A minibinder for a tail fiber protein, one step at a time

We begin with a 79-residue minibinder that lies against its target, a tail fiber protein, by pairing one of its strands with a target strand and resting a helix alongside. Nothing here comes from a binding experiment; every structure and outcome is computed.

The target sequence is: MAAGLQCFDAQGRLTLDVTDRMGRVVGSVLTGNNAGDITDSGMSYGDPWFMVVLQPGQSEGYFYQGGAVVTKWRPAVTINGNNISWTAGVPSLLIYGVY

The starting binder is: SKRYRLLIGGKIDIELNLPDPGFDDEEVQERLDAIREAAESGDEEAVEQLLETANSEDKAAGIAATIVVQAILIILEQR

Folding the sequences together gives this model.
């Protein structure tokens, strides 16, 4: 849990000051081989950004497999409000946040 | 949104996506290059110093650098 990213005071105000001057990591997820999605209310606090990091040993590109060209790409990611969704693709670490 | 690709040490392959208005692509890329070089040297203090410098800027390029530095620190922690 990234507790230092979303700290609130007794009045419910955000006290961790990363959002005033820099982007804030809200969370992360391993995408695996399949499409998926998660919902995270932290995404409501600013403009979204995301980062897709290939898992170790994974590559993108064109590959020959069984005499055919196979293409592999990291997931395409869509952020819609609090929902973060991705397409099936190369297993990756998806880091997402707001700024 | 803008996409920025960062390959660290030939092993850590990052694609960063940011909203796109107000970002100066050359300025963002310069900062990302500096962070890549610091991370490849294994100098986490240098990476954190780049974060502090980027954080003192009130520009989109500073925000992008801050995001990448935070992500790199997370990735390095998993090593």

On the binder's second strand, D13, E15 and N17 make backbone hydrogen bonds with target L54, V52 and F50. Salt bridges join binder R5 to target E60 and binder D13 to target R74. From the binder's third helix, I63, I67, A71 and I75 meet target Y99, W49, M51 and V53, respectively. Each step mutates the best design so far, which we call the reference.

Step one is I14V with A71E, and the model says this weakens the interface. Binder V14 still touches target M51 and V53, but E71 loses the alanine's contact with M51. The binder shifts, and its I67 and I75 leave target W49 and V53. A charge may sit poorly beside this nonpolar patch.

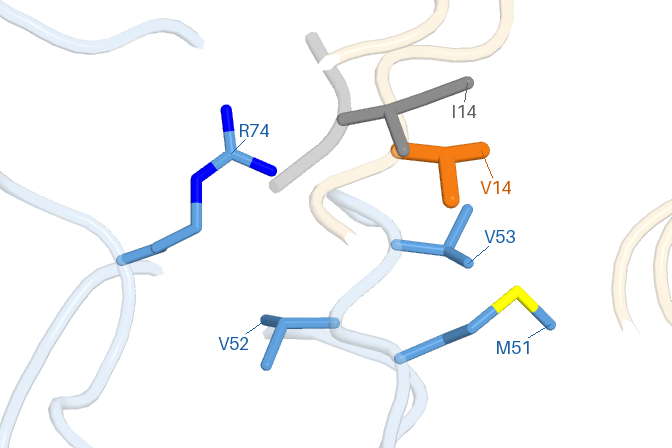
I14V beside target M51, V53 and R74, with the old side chain gray, the new one orange and target residues blue. Each close-up shows one of several predicted models, with close polar atoms joined by dashes; the discussion ignores those that don't recur across predictions.

Step two is L18M with A71G, and the predicted change in binding is an increase. On the binder's strand, position 18 trades target W49 for Y99, while G71 on the helix only grazes target M51 and I95. Binder R79 gains target P56, and binder L16 leaves M51. Perhaps a flexible methionine and less bulk on the helix let the surfaces settle together. We carry both mutations forward.

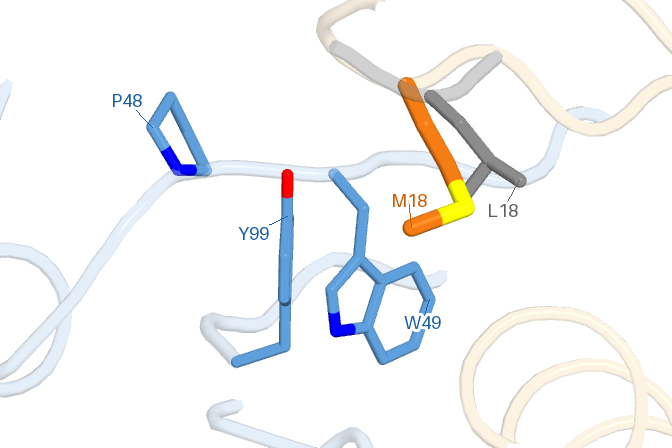
L18M with target P48, W49 and Y99.

Step three is E15R with L16F. Relative to the reference, this makes a far poorer predicted binder. Binder E15 had paired with target V52 and lain against R74, with L16 against target W49. The variant cannot be placed reliably, so repulsion between the arginines and crowding by phenylalanine remain guesses.

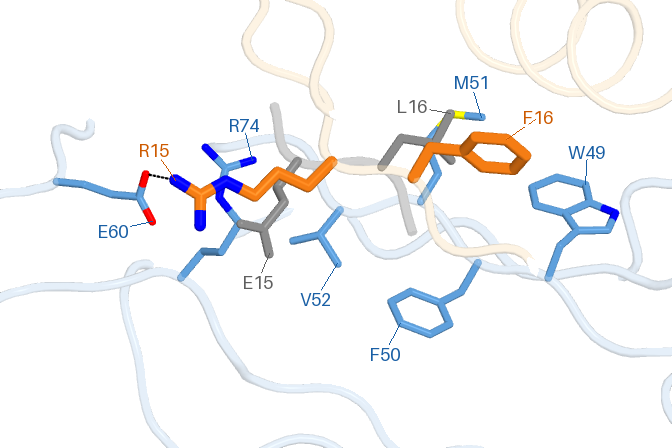
E15R and L16F with target W49, V52 and R74.

Step four combines I14V and I67T, and the computed affinity declines sharply. Binder V14 retains target M51 and V53. T67 keeps target W49 but loses G23, and binder L51 and R79 part from target M22 and P56. A small polar threonine may cover the tryptophan poorly, though the valine could share the blame.

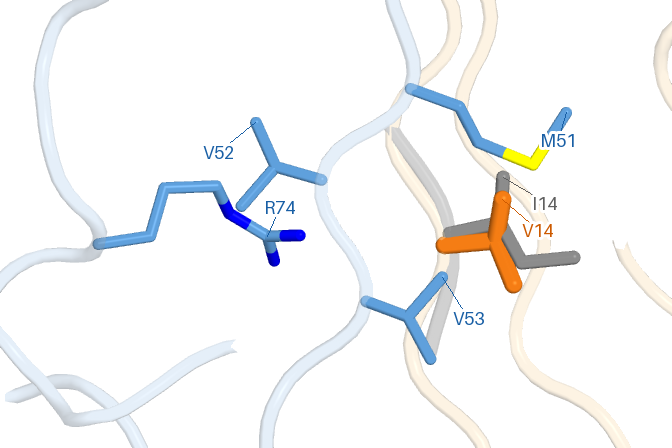
I14V among target M51, V52, V53 and R74.

Step five is I63V with R79I. Judged against the reference, the pair confers diminished binding in the model. Binder position 63 stays on target Y99 and exchanges R21 for M22. At the binder's tail, isoleucine fails to hold the arginine's contact with target P56, possibly for lack of reach.

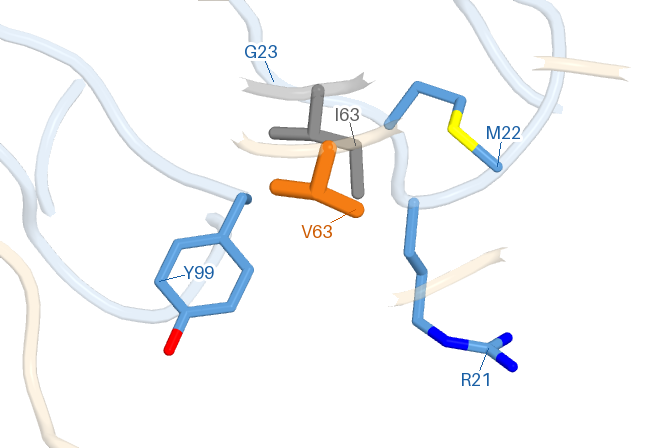
I63V near target R21, M22 and Y99.

Step six brings D13F and I67H, which the model says greatly weaken the interface. No dependable bound arrangement emerges. Phenylalanine cannot reproduce the salt bridge from binder D13 to target R74, and histidine is more polar than the isoleucine that covered target G23 and W49. Either change could matter.

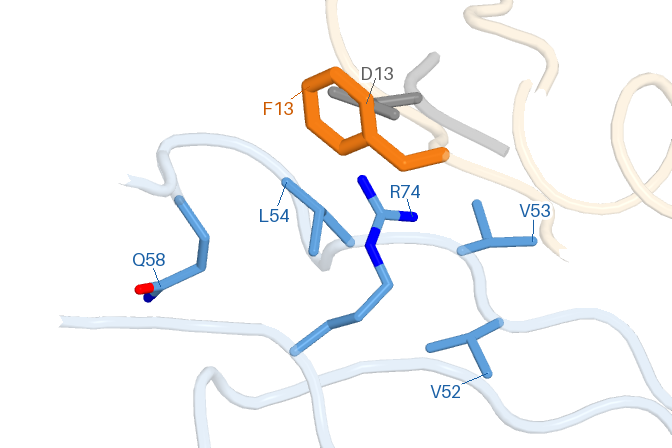
D13F, laid onto the earlier design's pose, near target L54 and R74.

For step seven, I63E with I67M, predicted binding decreases. Binder I63 had rested on target R21 and Y99, whereas glutamate just brushes Y99. Binder M67 keeps target W49 and swaps G23 for Y99, the binder moves, and its R79 leaves target P56. The tyrosine ring plausibly prefers a nonpolar neighbor at position 63.

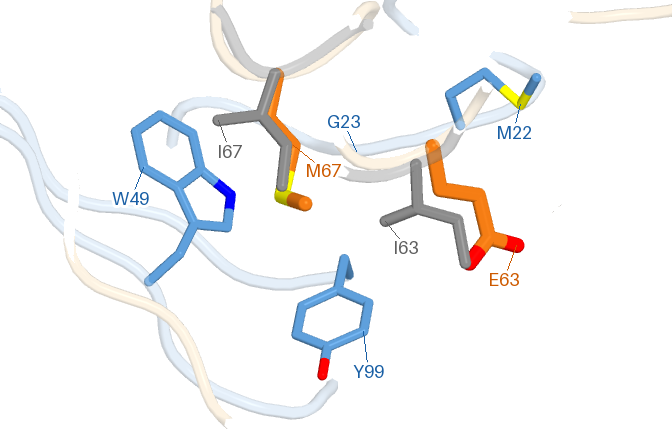
I63E and I67M near target W49 and Y99, with the old binder laid onto the new pose.

Step eight, I63V with I67V, gives what is expected to be a poorer binder than the reference. The valines still meet target Y99 and W49 but no longer reach R21 and G23. Each is just one carbon smaller than isoleucine, which suggests that size matters on this helix face as well as greasiness.

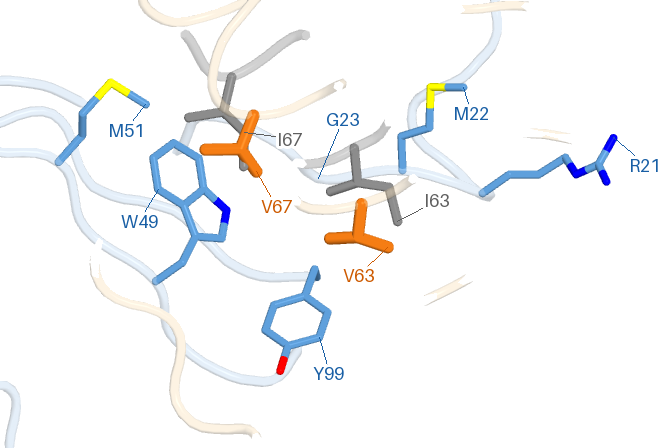
I63V and I67V with target R21, G23, W49 and Y99.

Step nine pairs I63Y with Q70L, and the predicted affinity falls steeply. Binder Y63 loses target R21 and scarcely reaches Y99. Binder Q70 had hydrogen-bonded to the backbone of target G23 and leaned on V25; leucine, whose side chain cannot make that bond, finds no lasting partner. The whole binder shifts, perhaps from the added bulk or the missing bond.

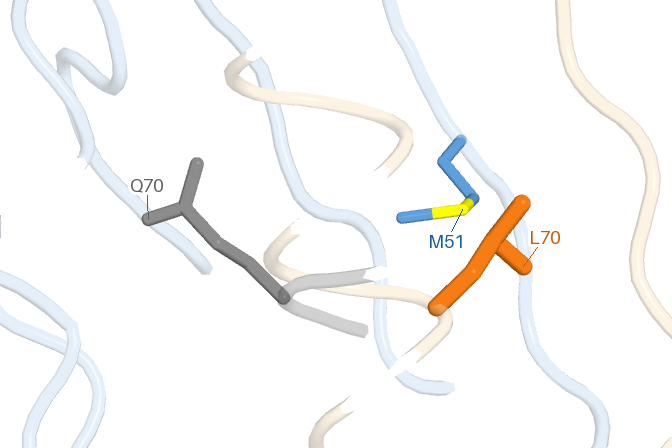
Q70L and target M51, with the old binder laid onto the new pose.

Step ten is R5Q with D13Y. Judged against the reference, they confer greatly diminished predicted binding. Binder R5, on the first strand, and D13 supplied the salt bridges to target E60 and R74, and both replacements are neutral. Lost charge pairing is a likely cause, although the variant's placement is too uncertain to show new contacts.

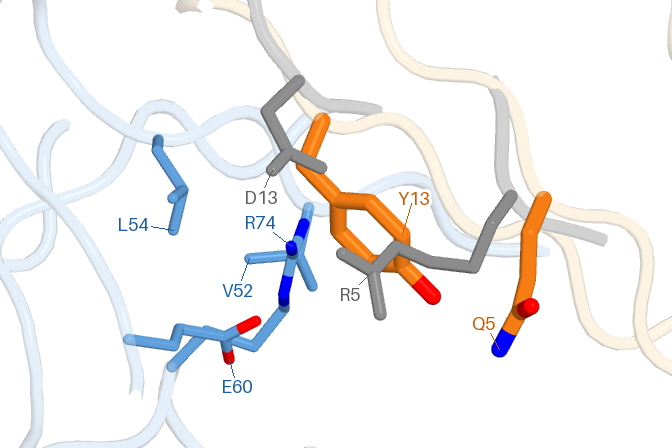
R5Q and D13Y, laid onto the earlier design's pose, with target L54, E60 and R74.

Step eleven is D13L with R79V, and the model reports a much weaker interface. Binder L13 still touches target R74 and bonds to it through the backbone, but the salt bridge and the pairing with target L54 are gone. Binder V79 loses target P56. The binder also shifts, and its R5 separates from target E60. Aspartate may help hold this end of the strand in place.

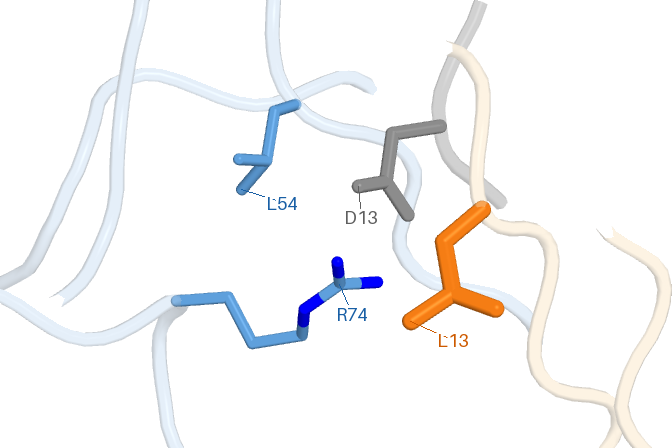
D13L beside target L54 and R74.

For step twelve, I14L with N17T, the computed change in binding is an increase. Binder L14 meets target M51 and V53 as isoleucine did, and T17 preserves the backbone bond and packing with target F50. The contacts do not explain the gain, though threonine generally suits strands and leucine may fit more comfortably. This becomes the reference.

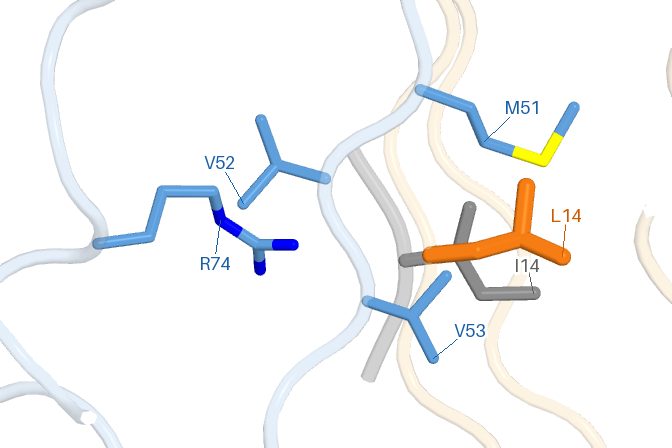
I14L with target M51, V52 and V53.

Step thirteen is I12V with E15W. Relative to the reference, the predicted result is a poorer binder. Binder position 12 only skims target V53 either way, and W15 keeps the glutamate's contacts with target V52 and R74. However, the bridge from binder R5 to target E60 disappears, and removing a negative charge beside R74 may also cost something.

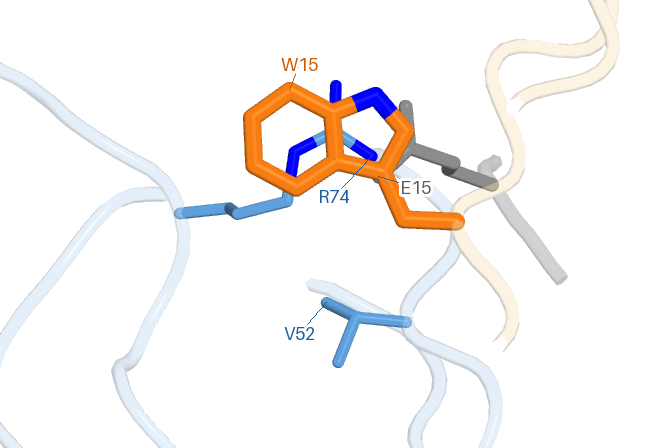
E15W beside target V52 and R74.

Step fourteen introduces P21Q and E48R, and the modelled affinity improves. In the loop after the binder's second strand, proline had hardly reached target Y99; glutamine lies against it and adds a hydrogen bond. Binder position 48, on the second helix, has no stable target contact before or after. Glutamine offers the visible explanation, but the two are not tested apart, and we keep both.

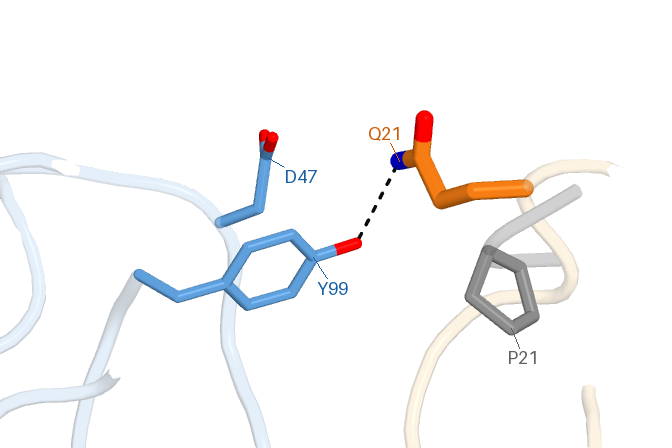
P21Q with target D47 and Y99.

Step fifteen is L51G with N55A, both on the binder's second helix. Judged against the reference, they confer improved binding in the model. Position 51 has no persistent target contact in either design, and alanine gives up the asparagine's contact with target M22. The contacts leave this gain unexplained. Both mutations join the reference.

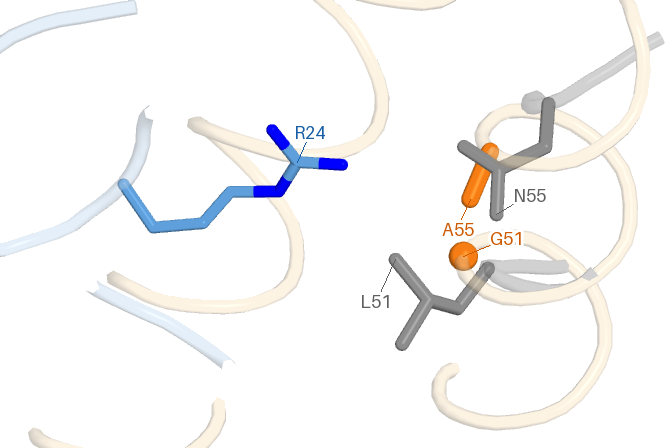
L51G and N55A near target R24, with the old binder laid onto the new pose.

Step sixteen is S41T with I75V, and the model says the interface is about as strong as before. Position 41, on the binder's first helix, stays out of regular contact, and V75 touches target V53 just as isoleucine did. The reference stays as it is.

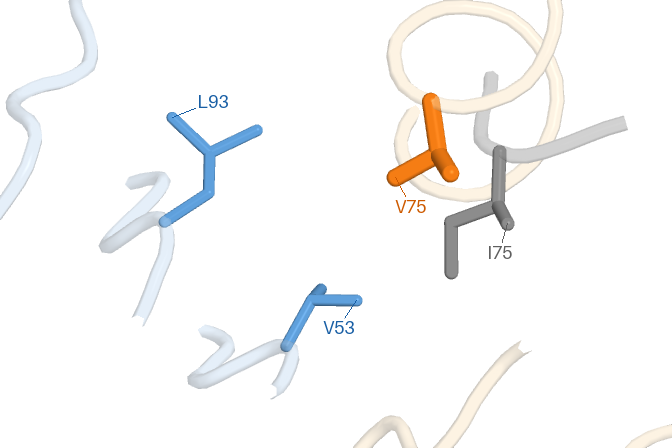
I75V near target V53 and L93.

The best design overall is therefore the one from step fifteen, carrying I14L, N17T, L18M, P21Q, E48R, L51G, N55A and A71G. It is predicted to bind far better than the start, and its interface is modelled with confidence.

Its sequence is: SKRYRLLIGGKIDLELTMPDQGFDDEEVQERLDAIREAAESGDEEAVRQLGETAASEDKAAGIAATIVVQGILIILEQR

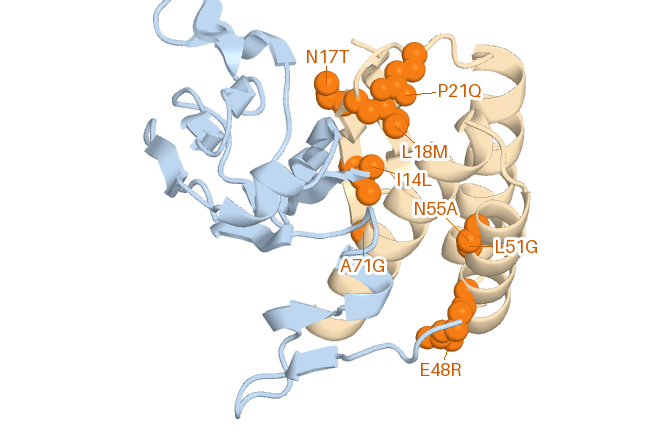
The whole final complex, with the target pale blue, the binder pale orange and side chains that differ from the start as orange spheres.

So what does this target want? The predictions favor a binder strand whose positions 13, 15 and 17 pair with the backbone of target L54, V52 and F50, with leucines at 14 and 16 covering target V53, M51 and W49. They favor complementary charges nearby: binder R5 for target E60, and binder D13 and E15 beside target R74. At the strand's other end, the preferred design has T17, then M18 against target Y99, and Q21 hydrogen-bonding to target D47 and Y99.

Along the third helix, the predictions favor isoleucines at binder 63 and 67 for target Y99 and W49, with Q70 and I74 against target V25, glycine at 71, and isoleucine or valine at 75 for target V53. Just beyond, binder R79 reaches target L54 and P56. They argue against removing the salt bridges, replacing the acid at 15, putting charge at 63 or 71, and making 63 or 67 smaller or more polar. Because the mutations all come in pairs, each of these single-position preferences remains an inference.